Side-chain replacements in an antibody Fv directed at a NifU domain protein

The target is a NIF system FeS cluster assembly NifU N-terminal domain-containing protein from Lactobacillaceae: MGLSKLDNLYRQVILEHATHPHHHGSLDDSEKTIELRNPTCGDVLKVELIMANDKVQKVAFSGTGCTISQASASMMTDEIIGKSKEEIEEMVTIFSEMVMGQEIDDDLLGEAAILEGVAQFPARIKCATLAWKAAYQAVNLEN

The starting binder is an antibody Fv with heavy and light chains: VH: QVQLVQSGAEVKKPGASVKVSCKAFGYTFTIRQIHWVRQAPGQGLEWVGWISPYRGKTNYAQKFQGRVTMTRDTSISTAYMELSRLRSDDTAVYYCARFQVLYMFFGIWGQGTMVTVSS VL: DIQMTQSPSSVSASVGDRVTIACRASESIDDDLNWYQQRPGKAPQLLIYAASVLHSGVPSRFSGSGSGTDFTLTINSLQPEDFATYYCQQYEGGRATFGGGTKLEIK

The two are predicted to dock like this:
């Protein structure tokens, strides 16, 4: 009976991303690298990018963290491949609104929209946004 | 390219209302909150509230509840702030600013609209 | 409600000086603290976000530090264009709060 809200956050898709994360590892020739720490729970996430024609060509993430931060990072890397800096800034905005409980057009988030339920758990919002914060900083790095 | 352009200066008497406009250029208007911030002469910045243009949701500072109304017209990418029952201490420059929700900053500001309330 | 206290309220300095401006939050805001520069007669401009990350185009003589409740903005080797008013800002619970400002004046 007390399972409906939290267990929905840990549905099979979220768990699969956390346990078999997409684009997990490092890039040998990374152009843009950002490492961030969640000050509340100590999660650490590194995001690496290679850009081509002003779009994300390759991405990787690594680090340690909770199920939500790992799943969010895995989903984020799937969504930003092929995107421009401007498209990523829009996605970051929409994702952040969603996890803060605002109504959004979730067509722009793809599979990451599954994390909508995080809004019910304020302590998990920073876990969910950590990878997207790193992506925002990474695409804004000056070379 | 990205900019916010505000309406011109206004002079009002106490008890009147003023409506300031903020037209957005160079980005998708409906996905970014517009905040309003005012600054009385020689004073600091004071947050008034925000509007989310997608569905028109608003949030106002307690001080302005009941006197401020924020609206938007998505067809012309324009946000509005209306302040009623004006007092002399409402004399200020009123800014609109675009909010970045992830890092919670104001990255793009309008040029400001001076509103003077005097008898 | 989170209160933001800036100090000093004003400071006089010369070109080439190093200046430090403080901002204190009434409760922890982690690193969610932003700094703005406002030149006379102009709108504020974002300078630093996330306590220490320089906004695009901001000169490297600006730096920010701190977390929790105590934050500083440092300007190394002041230039003539740096004489302005500086504001810190936080956002919590759907509400933004600015510090009272620090006016940096030519000595």
């Amino acid at each position: 009976m007390g399972l409906s809200k939290l267990d929905n956050l840990y549905r099979q898709v979220i768990l699969e991303h956390a346990t078999h994360p997409h684009h997990h590892g490092s890039l040998d020739d990374s152009e843009k690298t950002i490492e961030l720490r969640n000050p509340t729970c100590g999660d650490v996430l590194k995001v690496e990018l290679i850009m081509a024609n002003d779009k994300v060509q390759k991405v990787a993430f690594s680090g340690t963290g909770c199920t939500i931060s790992q799943a969010s990072a895995s989903m984020m890397t799937d969504e930003i491949i092929g995107k421009s800096k401007e498209e990523i800034e829009e996605m970051v905005t929409i994702f952040s609104e969603m996890v803060m409980g605002q109504e959004i057009d979730d067509d722009l988030l793809g599979e990451a929209a599954i994390l909508e339920g995080v809004a019910q758990f304020p302590a998990r919002i920073k876990c969910a946004t950590l990878a997207w914060k790193a992506a925002y900083q990474a695409v804004n790095l000056e070379n | 390219q990205v900019q916010l352009v505000q309406s011109g200066a206004e002079v009002k008497k106490p008890g009147a209302s003023v409506k300031v406009s903020c037209k957005a250029f160079g980005y998708t208007f409906t996905i970014r909150q517009i905040h309003w911030v005012r600054q009385a002469p020689g004073q600091g910045l004071e947050w008034v509230g925000w509007i989310s243009p997608y569905r028109g949701k608003t949030n106002y500072a307690q001080k302005f509840q009941g006197r401020v109304t924020m609206t938007r017209d998505t067809s012309i990418s324009t946000a509005y702030m209306e302040l009623s029952r004006l007092r002399s201490d409402d004399t200020a420059v009123y800014y609109c600013a675009r909010f970045q929700v992830l890092y919670m900053f104001f990255g793009i500001w309008g040029q400001g609209t001076m509103v003077t309330v005097s008898s | 409600d989170i209160q933001m206290t800036q100090s000093p309220s004003s400071v006089s300095a010369s070109v080439g000086d190093r200046v430090t401006i403080a901002c204190r939050a009434s409760e922890s805001i982690d690193d969610d603290l932003n700094w703005y520069q406002q030149r006379p007669g102009k709108a504020p401009q974002l300078l630093i976000y996330a306590a220490s990350v320089l906004h695009s185009g901001v000169p490297s003589r600006f730096s920010g530090s701190g977390s929790g409740t105590d934050f500083t903005l440092t300007i190394n080797s002041l230039q003539p264009e740096d004489f302005a008013t500086y504001y810190c800002q936080q956002y919590e619970g759907g509400r933004a709060t600015f510090g009272g400002g620090t006016k940096l004046e030519i000595k």

The site is largely helical. Heavy CDR-H1 lies against target Glu90 and Thr93, CDR-H3 extends from target Ser96 and Glu97 to Lys133 and Tyr136, and CDR-H2 reaches a target loop bearing Glu103. The light chain meets target Lys126, Tyr136, Gln137 and Glu142. Residues are numbered sequentially along each chain, without an antibody numbering scheme.

All structures and binding outcomes here are computed predictions, and none has been measured. Each design is compared with the baseline, the best design up to that point.

Heavy Tyr54Phe, in CDR-H2, is predicted to be neutral and is not kept. The tyrosine only grazes target Glu103 and Asp105, whereas phenylalanine rests against Glu103. Heavy Gln100 gains a hydrogen bond to target Thr93 while heavy Lys57 loses one to target Gln102, changes that may offset each other.

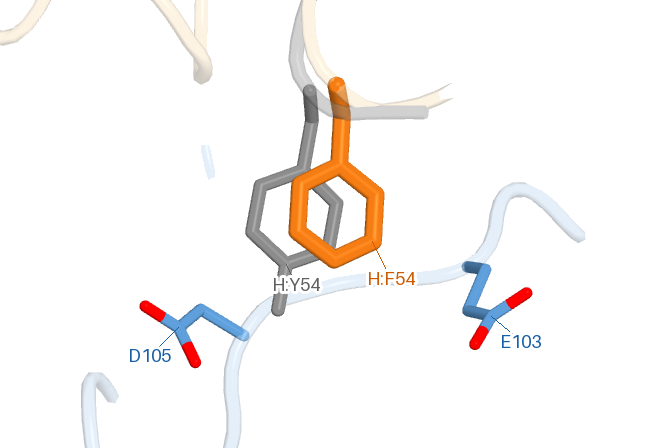
Heavy Tyr54Phe beside target Glu103 and Asp105, with the old side chain gray, the new one orange and target residues blue. Only one of the repeated predictions is pictured each time, with dashes for its possible hydrogen bonds; only those that persist from model to model count as bonds in the text.

With heavy Gln33Asn, in CDR-H1, predicted binding is greatly reduced, and the baseline stands. The shorter amide leaves the Fv without a reliably modelled position on the target. Glutamine's marginal contact with target Glu97 does not explain so large a loss.

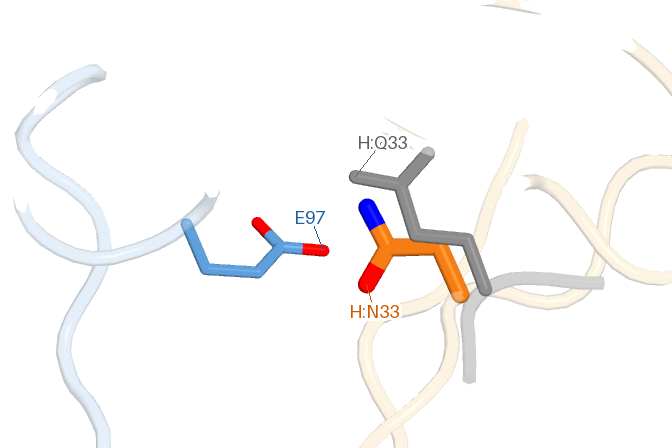
Heavy Gln33Asn beside target Glu97.

Heavy Tyr103Phe, in CDR-H3, improves predicted binding and enters the baseline. Removing the hydroxyl gives up hydrogen bonds to target Gln137 and the Lys133 backbone, but the ring still lies against Lys133, Tyr136 and Gln137. Heavy Gln100 also gains a hydrogen bond to target Thr93. Possibly the hydroxyl's bonds do not repay the cost of taking it out of water.

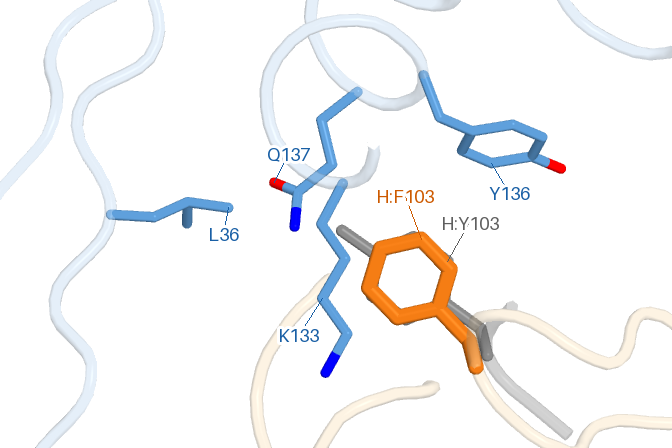
Heavy Tyr103Phe among target Leu36, Lys133, Tyr136 and Gln137.

Light Val53Leu, in CDR-L2, is predicted to be strongly deleterious and is discarded. Valine sits against target Gln137, while the leucine design yields no dependable model of the complex. Both are hydrophobic, so leucine's longer reach may be the difficulty.

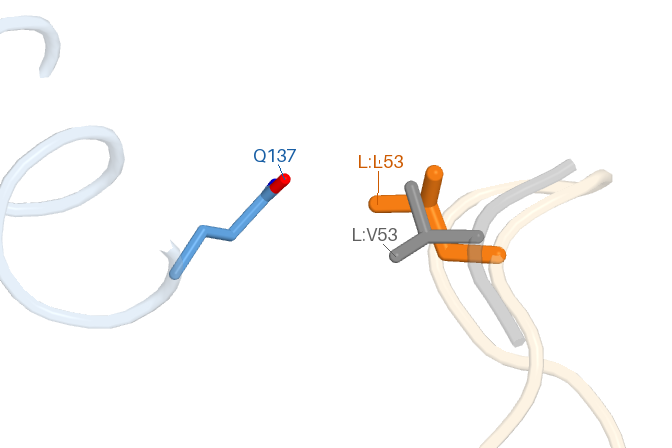
Light Val53Leu beside target Gln137.

Heavy Ile31Val, in CDR-H1, leaves predicted binding essentially unchanged, so isoleucine stays. Valine preserves the contacts with target Glu90 and Ile94 and adds Thr93, suggesting that either branched side chain can cover this helical surface.

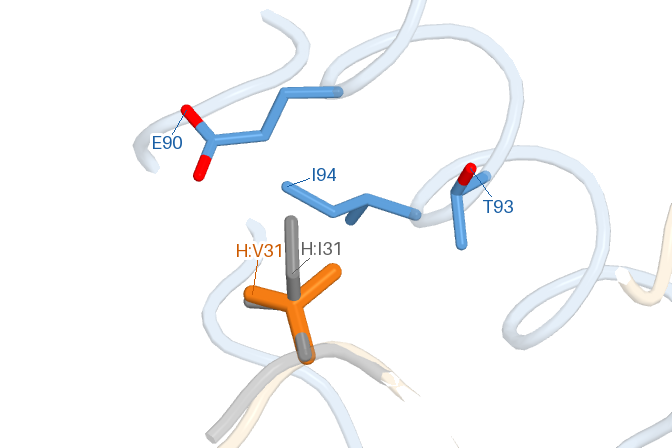
Heavy Ile31Val with target Glu90, Thr93 and Ile94.

Heavy Arg55Tyr, in CDR-H2, sharply reduces predicted binding and is dropped. Arginine lies along target Glu103 and forms a salt bridge with it, but with tyrosine the Fv cannot be placed with confidence. A rigid, bulky ring may fit poorly beside this loop.

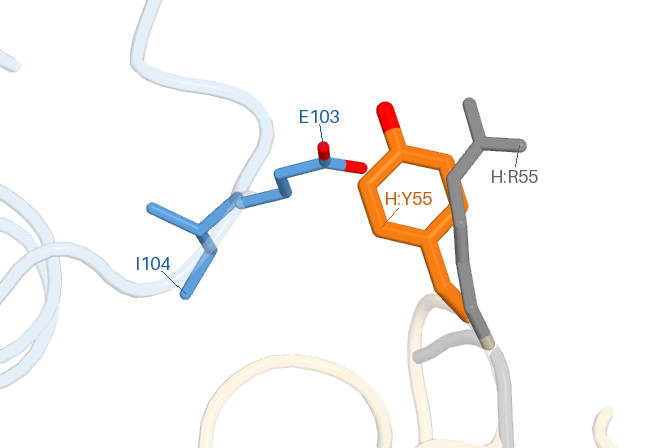
Heavy Arg55Tyr near target Glu103 and Ile104.

Heavy Arg55Val, at the same position, is predicted to be neutral, and the baseline keeps arginine. Valine touches target Glu103 without a salt bridge. The charge therefore appears dispensable, which points to shape as tyrosine's problem.

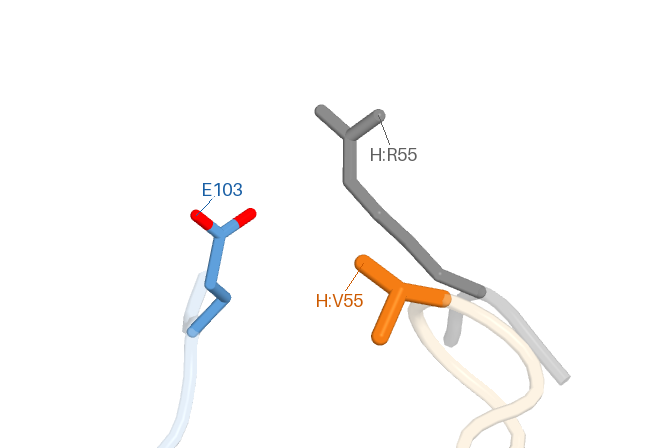
Heavy Arg55Val beside target Glu103.

With heavy Val101Ala, in CDR-H3, predicted binding is greatly improved, and this design becomes the baseline. Valine contacts target Thr93, Ser96, Glu97 and Met100, whereas alanine rests on Glu97 and hydrogen-bonds through its backbone to Ser96. Heavy Gln33 now packs against target Glu97 and heavy Leu102 against target Trp132, although heavy Gln100 loses its bond to target Thr93. Shedding nonpolar bulk beside these mostly polar residues may let the loop settle more favorably.

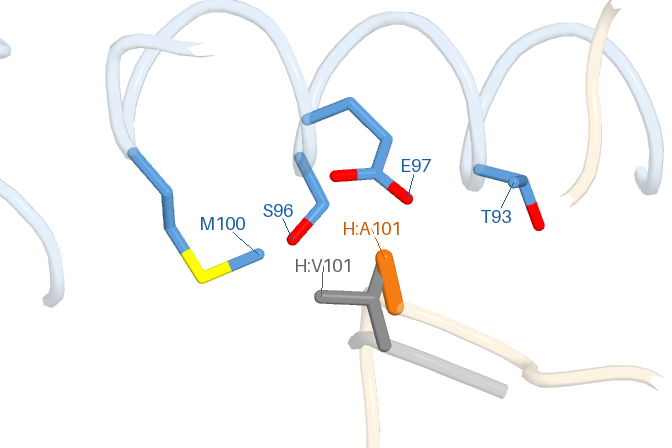
Heavy Val101Ala among target Thr93, Ser96, Glu97 and Met100.

Light Val53Lys, in CDR-L2, reduces predicted binding and is not retained. Lysine still meets target Gln137. Elsewhere, heavy Thr28 loses its hydrogen bond to target Glu90, and the heavy Ala101 backbone gains one to target Thr93. The local contact offers no explanation, though lysine, like leucine, is longer than valine.

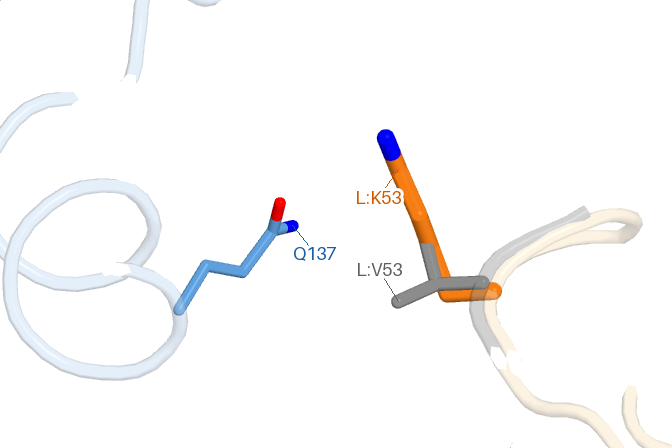
Light Val53Lys beside target Gln137.

Light Asp32Trp, in CDR-L1, is predicted to be highly deleterious, so aspartate remains. The replacement removes a salt bridge to target Lys126, and no trustworthy bound arrangement emerges. The lost charge, the large indole ring or both could be responsible.

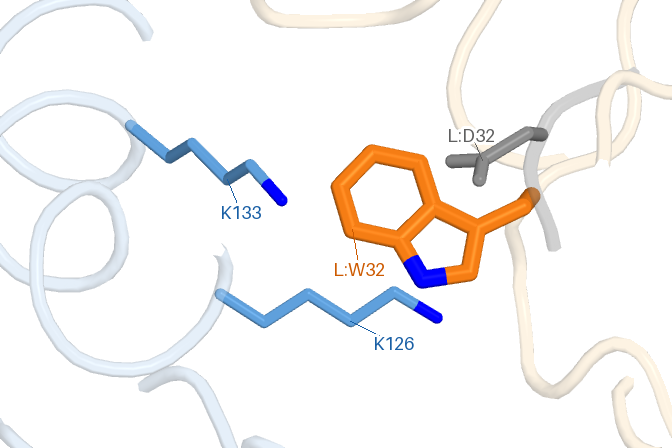
Light Asp32Trp near target Lys126 and Lys133.

For heavy Tyr54Gln, in CDR-H2, predicted binding falls steeply, and the design is set aside. In this baseline the tyrosine lies across target Glu103, Ile104 and Asp105, while glutamine makes no lasting contact. Heavy Gln33 also loses its hydrogen bond and packing with target Glu97. A flexible amide probably cannot supply the broad face that a ring offers the loop.

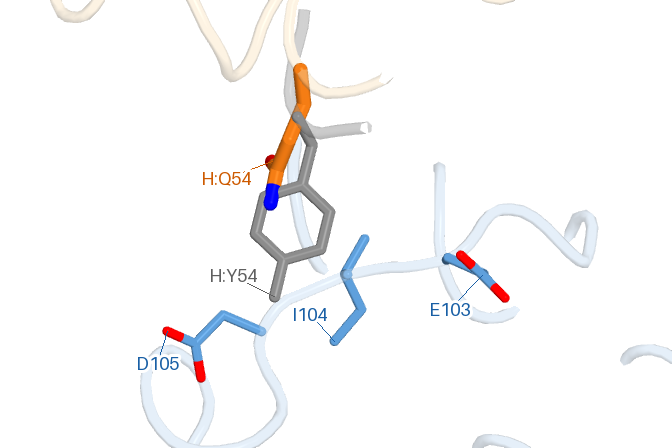
Heavy Tyr54Gln with target Glu103, Ile104 and Asp105.

Heavy Tyr54Phe, made on the current baseline, is again predicted to be neutral, and tyrosine stays. Phenylalanine covers the same target residues, Glu103, Ile104 and Asp105. Together with the glutamine result, this implies that the ring matters and the hydroxyl adds little.

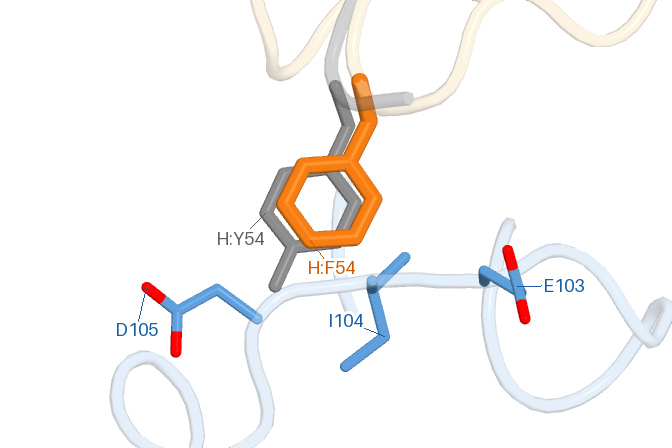
Heavy Tyr54Phe with target Glu103, Ile104 and Asp105.

Heavy Gln33Asn, repeated in this background, leaves predicted binding about the same and is not adopted. Glutamine here packs against target Glu97 and hydrogen-bonds to it, while asparagine scarcely reaches it. The contacts do not explain why the earlier penalty disappears, but the effect evidently depends on the rest of the binder, which now differs in CDR-H3.

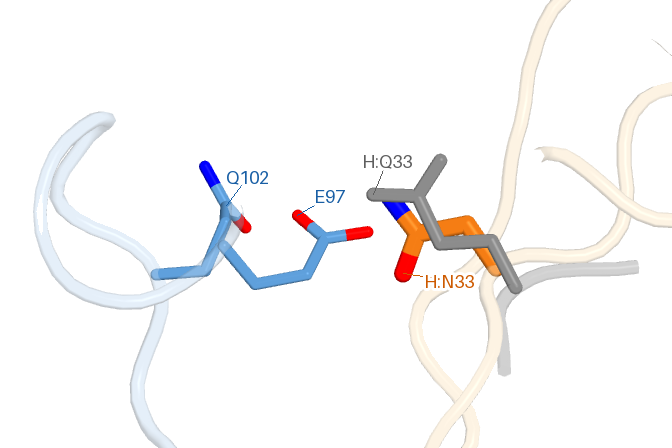
Heavy Gln33Asn near target Glu97 and Gln102.

Light Ser56Gly, in CDR-L2, has no appreciable effect on predicted binding, and serine is retained. Serine only brushes target Asn140 in this baseline, and glycine is similarly tenuous against target Glu142. This peripheral position seems to contribute little.

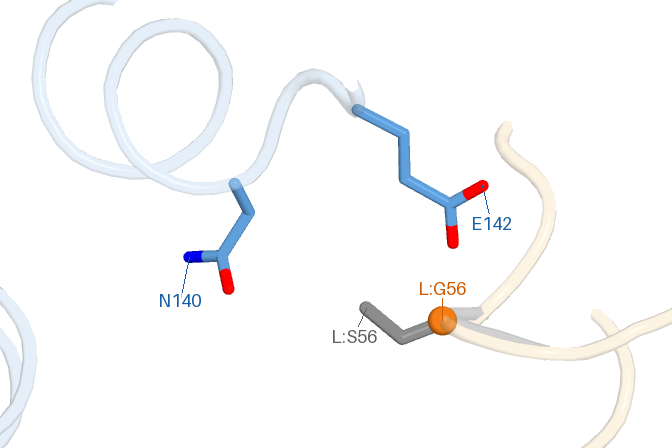
Light Ser56Gly near target Asn140 and Glu142.

Heavy Ala101Thr, in CDR-H3, is predicted to be neutral, leaving alanine in place. Threonine lacks the backbone bond to target Ser96, but contacts Ser96, Glu97 and Met100 and hydrogen-bonds to Glu97. Heavy Gln100 regains its bond to target Thr93 and light Tyr49 meets target Gln137, while heavy Leu102 parts from target Trp132. Threonine is about as large as valine, so size alone cannot explain alanine's advantage over valine. Its hydroxyl may compensate for its bulk.

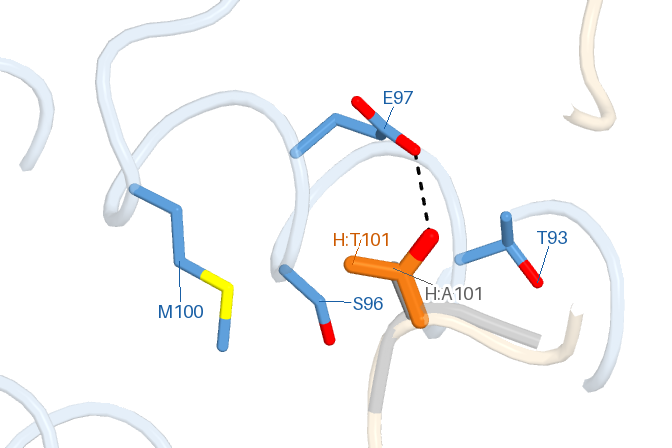
Heavy Ala101Thr among target Thr93, Ser96, Glu97 and Met100.

Heavy Arg32Phe, in CDR-H1, is predicted to be strongly beneficial and is carried forward. Arginine contacts only target Thr93, forming no salt bridge with the nearby glutamates, whereas phenylalanine spreads over Glu89, Glu90 and Thr93. Heavy Thr28 adds a backbone hydrogen bond to target Glu90, and heavy Ile31 reaches target Thr93 and Leu108. Packing is lost between heavy Gln33 and target Glu97, and between heavy Leu102 and target Tyr136. The ring plausibly uses the glutamates' nonpolar stems, so an acidic patch need not call for a basic partner.

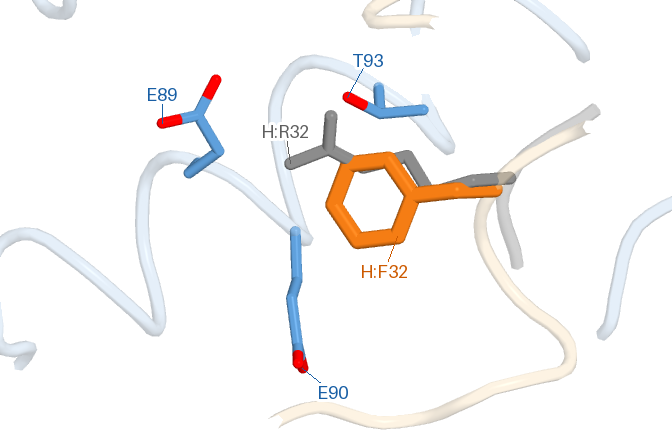
Heavy Arg32Phe with target Glu89, Glu90 and Thr93.

With heavy Ile31Val, now next to that phenylalanine, predicted binding is effectively unchanged, and the baseline holds. Valine keeps target Glu90, Thr93 and Ile94 but falls short of Leu108, and light Tyr49 loses touch with target Gln137. Neither lost contact appears essential.

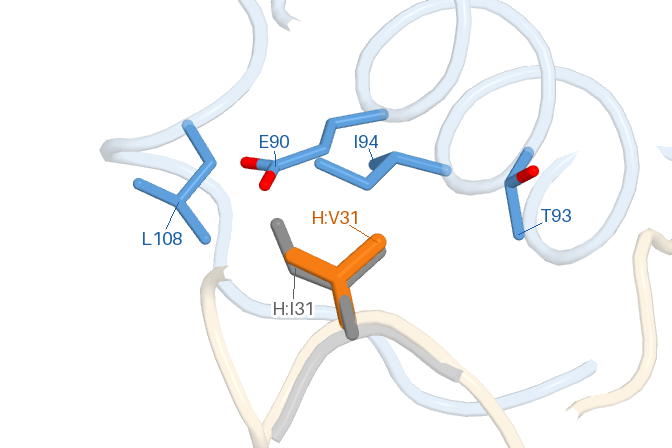
Heavy Ile31Val among target Glu90, Thr93, Ile94 and Leu108.

The best design overall combines heavy Arg32Phe, Val101Ala and Tyr103Phe with the original light chain. Its interface is modelled with confidence, and its predicted binding is greatly improved over the start.

Its sequence is: VH: QVQLVQSGAEVKKPGASVKVSCKAFGYTFTIFQIHWVRQAPGQGLEWVGWISPYRGKTNYAQKFQGRVTMTRDTSISTAYMELSRLRSDDTAVYYCARFQALFMFFGIWGQGTMVTVSS VL: DIQMTQSPSSVSASVGDRVTIACRASESIDDDLNWYQQRPGKAPQLLIYAASVLHSGVPSRFSGSGSGTDFTLTINSLQPEDFATYYCQQYEGGRATFGGGTKLEIK

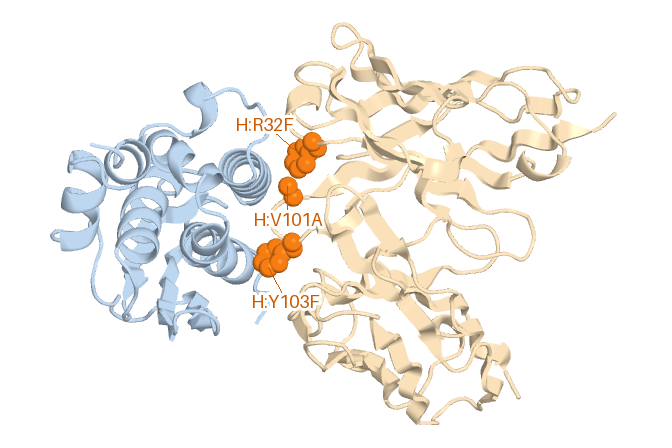
The whole final complex, with the target pale blue, the binder pale orange and side chains that differ from the start as orange spheres.

Against this target, the predictions favor close packing of CDR-H1 and CDR-H3 on the helices. They prefer phenylalanine at heavy 32, over target Glu89, Glu90 and Thr93, and at heavy 103, against target Lys133 and Tyr136. Heavy 101, facing target Ser96 and Glu97, is best served by small alanine or polar threonine. Heavy 54 calls for an aromatic ring on the target loop, and heavy 31 accepts isoleucine or valine. In the light chain, the predictions favor compact valine at 53 and aspartate at 32, paired with target Lys126. Heavy Leu102 and Phe105 and light Asp30 and Tyr49 also support the modelled interface, though no replacement tests them.

The predictions disfavor arginine at heavy 32, valine at heavy 101, tyrosine at heavy 103 and loss of the ring at heavy 54. They also argue against bulky aromatics at heavy 55 or light 32, and longer side chains at light 53. Shortening heavy Gln33 deserves caution, since its predicted cost ranges from negligible to severe with the surrounding sequence.